The binder, a nanobody, covers a helical surface and a neighbouring stretch of loop on a BLUF domain-containing protein from Alphaproteobacteria.

Target sequence: MQQLIYVSYASDDFQSGDVFKIIETSARNNPTRDVTGFLVYAHETFVQFVEGPAASLDALLDDLKADSRHERLEVLERREGRGRCFPNWRMERLAVSGGDVRILEQKLRQTEISQATIARLVETVMTPRMAA

Starting binder: EVQLVESGGGLVQAGGSLRLSCAASGFTASYNIMTWYRQAPGKEREWVAAIDTDGNTGYADSVKGRFTISRDNSKNTVYLQMNSLKPEDTAVYYCNVLAFYEDPPPQDYWGQGTQVTVSS

The structures and binding effects described here may be plausible, but all are computed, not measured. Numbering is sequential along each chain, with no antibody scheme. Each candidate adds mutations to the current lead, initially the starting binder, and is compared with it.

## Candidate 1: position 106

If the current lead acquires P106A, which way does binding move?

Result: Sharply downward, by prediction. Pro106 in CDR3 rests against the target's helical Ala27, and with alanine no reliable complex emerges. The proline ring may both supply a nonpolar contact and hold the loop in shape.

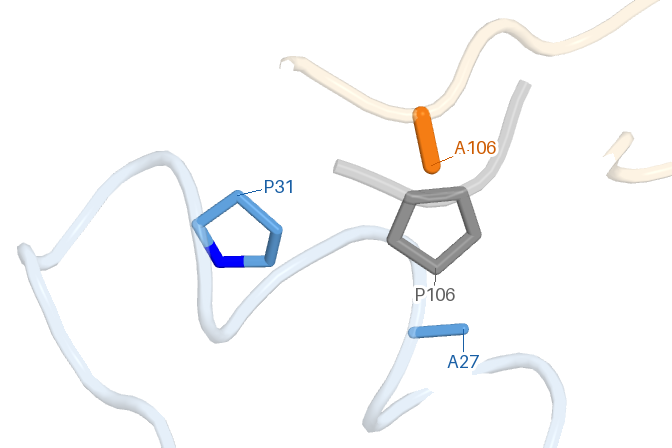
P106A overlaid on the earlier pose near Ala27 and Pro31, with the old side chain gray, the new one orange and target residues blue. The close-ups each come from a single predicted structure, whose polar contacts are dashed; the text counts only contacts that most of the models share.

## Candidate 2: position 57

Weaker or stronger: the binder with T57I?

Result: Neither, in the model. Thr57 in CDR2 grazes the target's Ser16 and Phe20, and isoleucine only brushes Phe20. The site seems too peripheral to reward a more hydrophobic side chain.

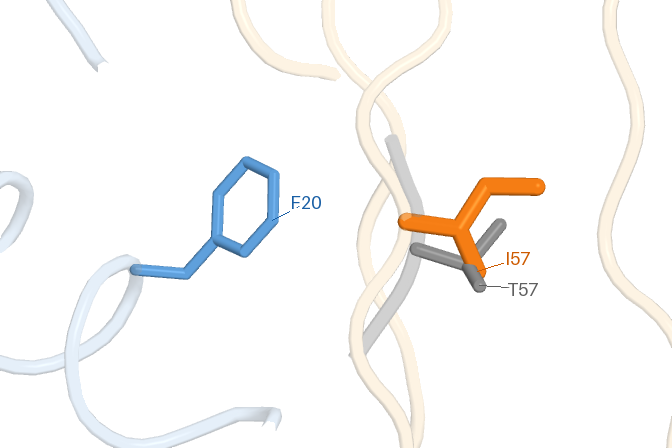
T57I beside the target's Phe20.

## Candidate 3: positions 56 and 100

How is binding affected by N56Q with F100D?

Result: Predicted binding suffers badly. Asn56 in CDR2 lies against the target's Phe20 and Arg93, and Phe100 in CDR3 against its Ala27. The candidate has no dependable pose, and neither mutation can be blamed individually.

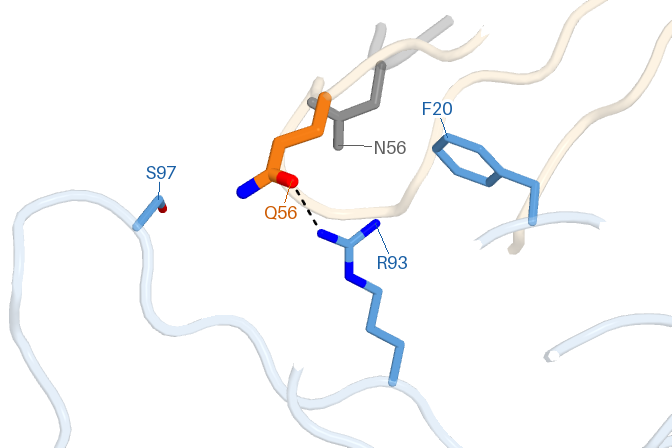
N56Q with the target's Phe20, Arg93 and Ser97.

## Candidate 4: position 104

Does binding survive P104E intact?

Result: Yes, and it is predicted to improve, so this becomes the current lead. Proline and glutamate at this CDR3 position both just skim Asn88 in the target's loop. The contacts do not explain the gain, though removing a proline may let CDR3 settle differently.

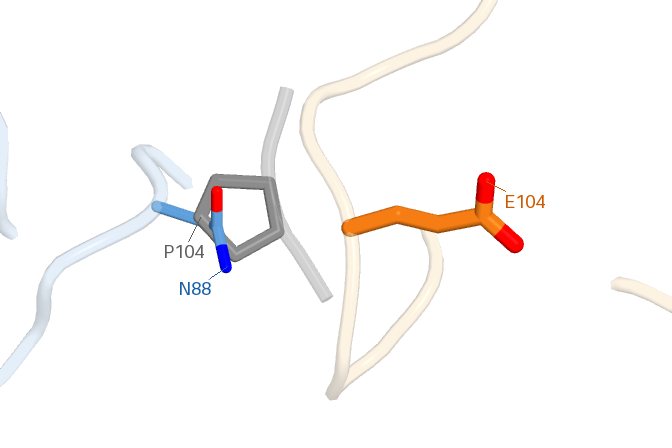
P104E near the target's Asn88, with the old binder overlaid on the new pose.

## Candidate 5: positions 96 and 100

Do N96S and F100L together leave binding unchanged?

Result: Yes, essentially, as modelled. In CDR3, the shorter Ser96 gives up Asn96's hydrogen bond to the target's Arg28. Leu100 keeps the packing that Phe100 now has with the target's Trp89 and Met91, but loses Ala27. Framework Lys64 also loses its hydrogen bond to the target's Gln15. None of the lost contacts appears essential.

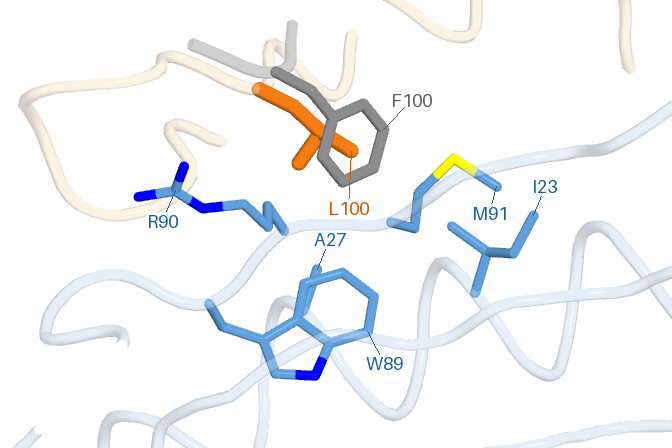
F100L among the target's Ile23, Ala27, Trp89, Arg90 and Met91.

## Candidate 6: position 56

If the binder carried N56Q alone, would it bind more strongly?

Result: No, computed binding stays about the same. In the current lead, Asn56 only grazes the target's Phe20. The longer glutamine lies along the target's Arg93 and hydrogen-bonds to it, but such a bond may simply replace one to water.

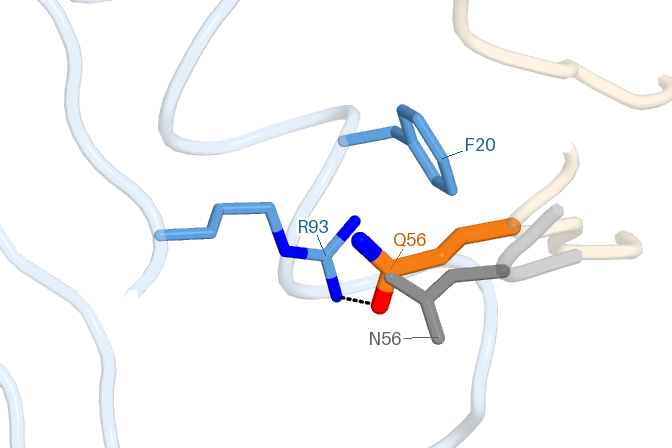
N56Q with the target's Phe20 and Arg93.

## Candidate 7: positions 54 and 103

Suppose the current lead acquires D54N and D103N: where does binding go?

Result: Probably nowhere; the prediction is flat. Position 54 in CDR2 has no lasting target contact before or after, and position 103 in CDR3 still brushes the target's Asn88. Neither charge seems to matter much, and the binder's Lys64 again releases the target's Gln15.

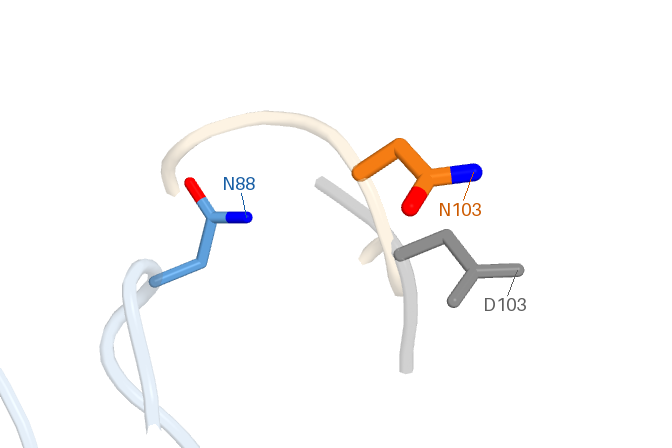
D103N beside the target's Asn88.

## Candidate 8: positions 54 and 100

Weaker or stronger: the binder with D54K and F100D?

Result: Stronger, by prediction, and both mutations join P104E in the current lead. Lys54 hydrogen-bonds to the backbone of the target's Arg93, which Asp54 did not reach. Where Phe100 packed against the target's Ala27, Trp89 and Met91, Asp100 lies against Arg90 and Met91, forming a salt bridge with the arginine and a hydrogen bond to the methionine's backbone. The binder's Ile33 adds packing with the target's Glu24 and Met91, and Asn56 with Phe20.

Polar pairing appears to suit this loop, though the credit is shared. F100D was also in candidate 3, so its effect probably depends on the accompanying residues.

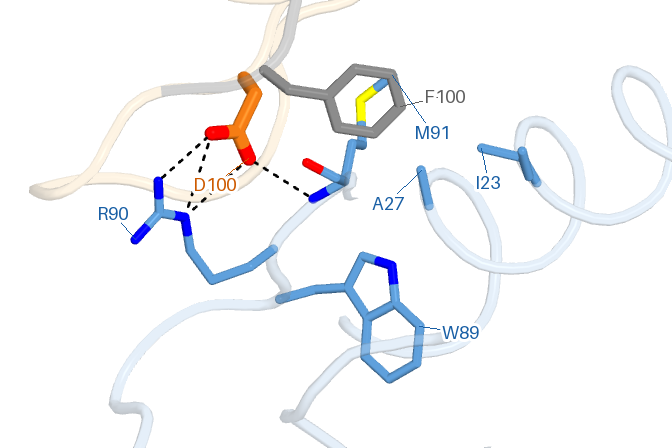
F100D among the target's Ile23, Ala27, Trp89, Arg90 and Met91.

## Candidate 9: positions 56 and 57

How is binding affected by N56Q with T57I?

Result: Hardly at all, in the model. Gln56 trades Asn56's packing on the target's Phe20 for a hydrogen bond to Arg93, apparently an even exchange. Ile57, like threonine, only skims the target's Ser16 and Phe20.

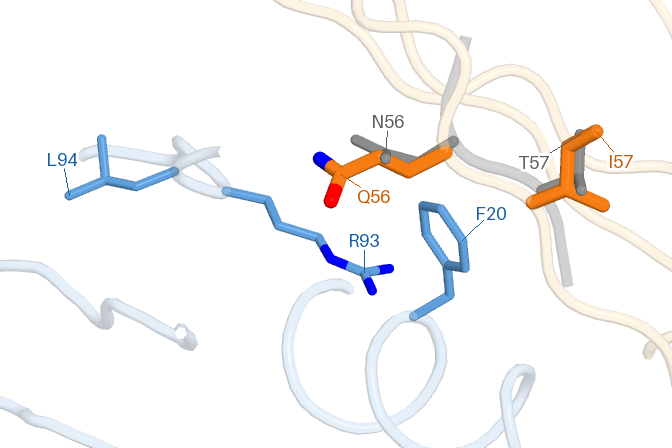
N56Q and T57I near the target's Phe20, Arg93 and Leu94.

## Candidate 10: positions 54 and 56

Does binding survive K54N with N56Q?

Result: Yes, it is predicted to stay intact. Asn54 loses lysine's hydrogen bond to the backbone of the target's Arg93, while Gln56 gains a bond to that residue. Either one compensates for the other, or Lys54 contributes little.

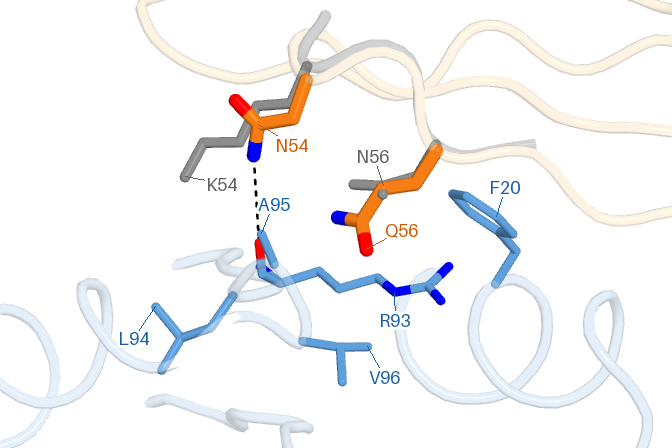
N56Q and K54N near the target's Phe20, Arg93, Leu94, Ala95 and Val96.

## Candidate 11: positions 32 and 56

Do N32Y and N56Q leave binding unchanged?

Result: Yes, computed binding holds level. Neither asparagine nor tyrosine at position 32 in CDR1 keeps contact with the target, and Gln56 again bonds to the target's Arg93. The binder's Lys54 gains a salt bridge to the target's Glu92 while Tyr31 loses its packing on Arg93, changes that may cancel.

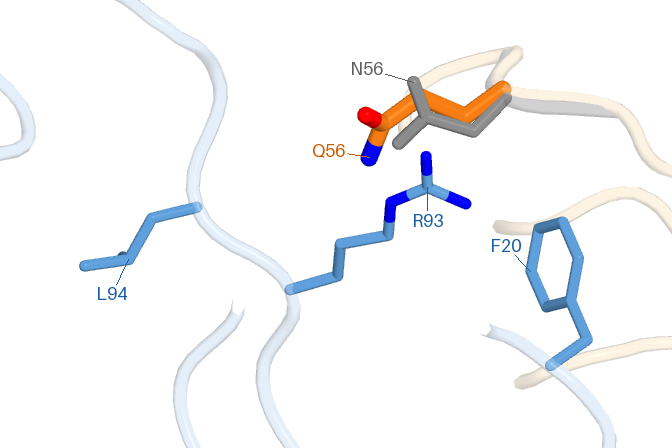
N56Q with the target's Phe20, Arg93 and Leu94.

## Candidate 12: position 57

If the current lead carried T57I alone, would binding get stronger?

Result: No, it is expected to stay about the same. Both side chains merely graze the target's Ser16 and Phe20, so isoleucine presumably has little to bury.

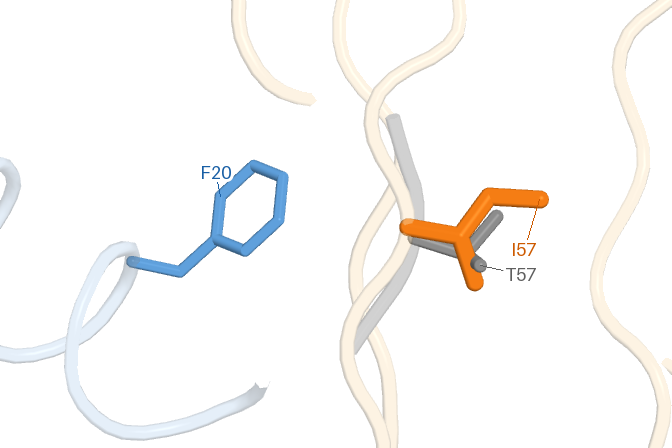
T57I next to the target's Phe20.

## Candidate 13: position 33

If the current lead acquires I33M, which way does binding move?

Result: Steeply downward, by prediction. Ile33 in CDR1 nestles among the target's Phe20, Ile23, Glu24 and Met91, where helix meets loop. Methionine yields no trustworthy pose. It is also hydrophobic, but longer and unbranched, which suggests that shape matters here.

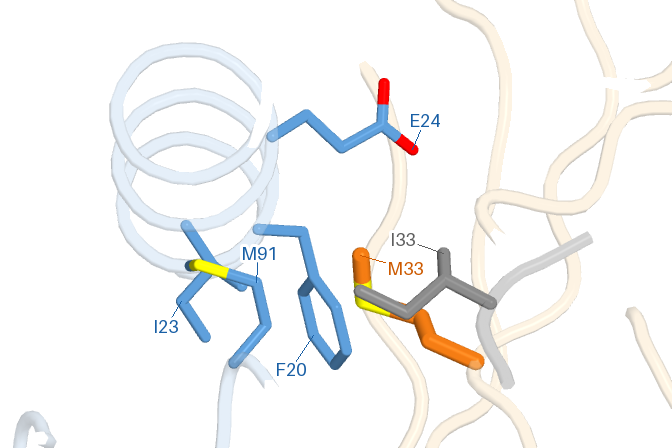
I33M among the target's Phe20, Ile23, Glu24 and Met91.

## Candidate 14: positions 50 and 54

Weaker or stronger: the binder with A50Y and K54Y?

Result: Much weaker, as modelled, with no reliable pose. Ala50 in CDR2 sits against the target's Phe20, and Lys54 bonds to the backbone of its Arg93. Crowding at position 50 is plausible, since position 54 accepts several residues, but neither tyrosine is tested alone.

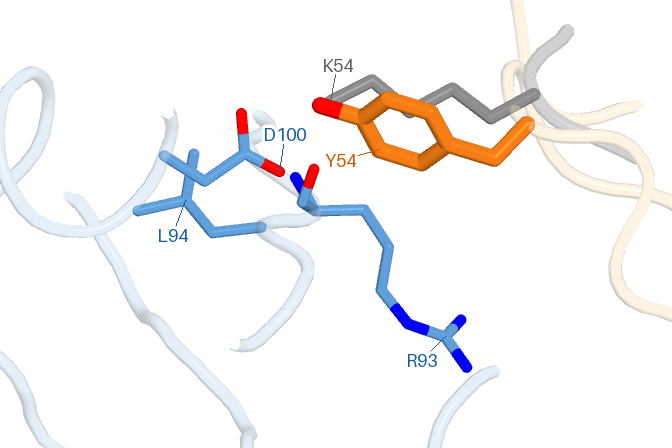
K54Y overlaid on the earlier pose near the target's Arg93, Leu94 and Asp100.

## Candidate 15: position 56

How is binding affected by N56V?

Result: It isn't, really, according to the prediction. Valine packs against the target's Phe20 and Arg93 as asparagine does, suggesting that the amide group is dispensable.

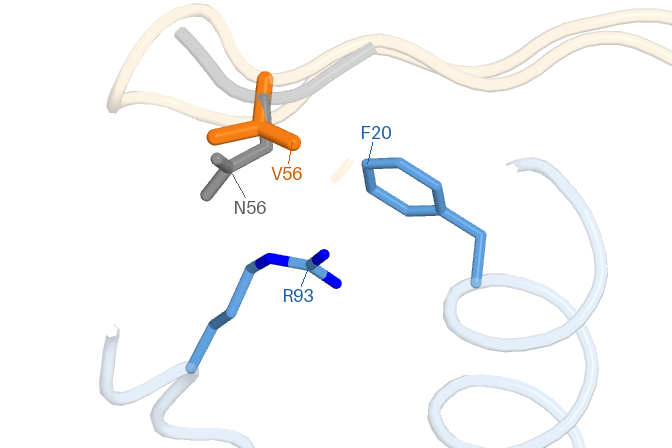
N56V with the target's Phe20 and Arg93.

## Candidate 16: position 108

Does binding survive D108E intact?

Result: Yes, predicted binding is about the same. Glu108 in CDR3 keeps aspartate's salt bridge to the target's Arg28 and also packs against it, while the binder's Asn96 loses its hydrogen bond to that arginine. Either acid seems to serve.

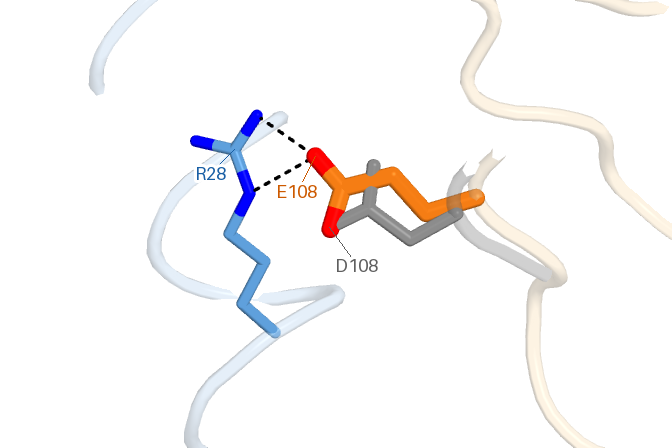
D108E with the target's Arg28.

## Candidate 17: position 98

Does L98Y leave binding unchanged?

Result: No, predicted binding drops steeply. Leu98 in CDR3 fits against the target's Glu24, Ala27 and Met91, and with tyrosine the complex cannot be placed reliably. The rigid ring and its hydroxyl are probably too large for this space.

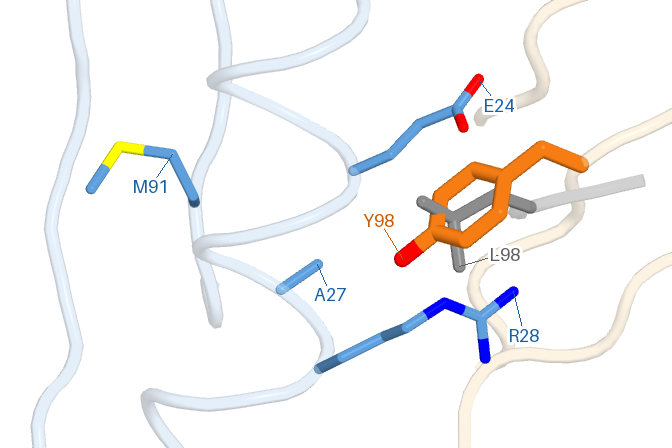
L98Y among the target's Glu24, Ala27, Arg28 and Met91.

## What the target wants

The best design is candidate 8, carrying D54K, F100D and P104E. It is predicted to bind far better than the starting binder, with a confidently modelled interface.

Final binder: EVQLVESGGGLVQAGGSLRLSCAASGFTASYNIMTWYRQAPGKEREWVAAIDTKGNTGYADSVKGRFTISRDNSKNTVYLQMNSLKPEDTAVYYCNVLADYEDEPPQDYWGQGTQVTVSS

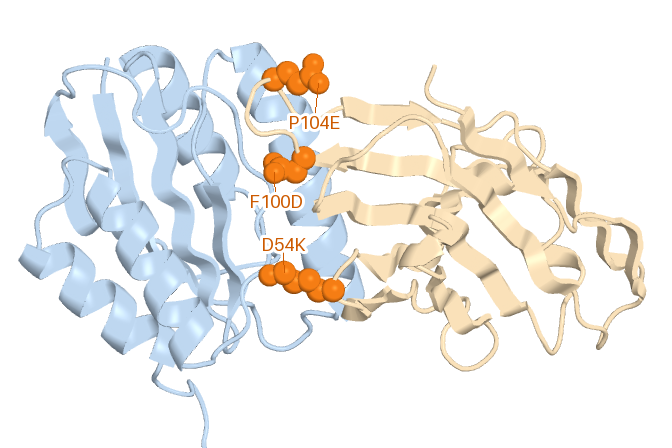
The final complex, with the target pale blue, the binder pale orange and side chains that differ from the start as orange spheres.

The predictions favor a closely fitted nonpolar core over the target's Phe20, Ile23, Ala27 and Met91: branched Ile33 and Leu98, proline at 106 and probably a small residue at 50. Avoid methionine at 33, tyrosine at 98, alanine at 106 and paired tyrosines at 50 and 54.

Around this core, the models favor polar partners. The binder's Thr35, Tyr37 and Trp47, all left unmutated, hydrogen-bond to the target's Glu24, and either acid at 108 pairs with the target's Arg28. Along the target's loop, the favored combination is Asp100 facing Arg90 and Lys54 facing the Arg93 backbone, together with Glu104, whose benefit remains unexplained. Asp100 fares badly alongside Gln56 in the starting binder, so it should not be assumed to transfer.

Binder positions 32, 56, 57, 96 and 103 can accept the substitutions tried, but show no predicted gain from them, even where a new hydrogen bond forms.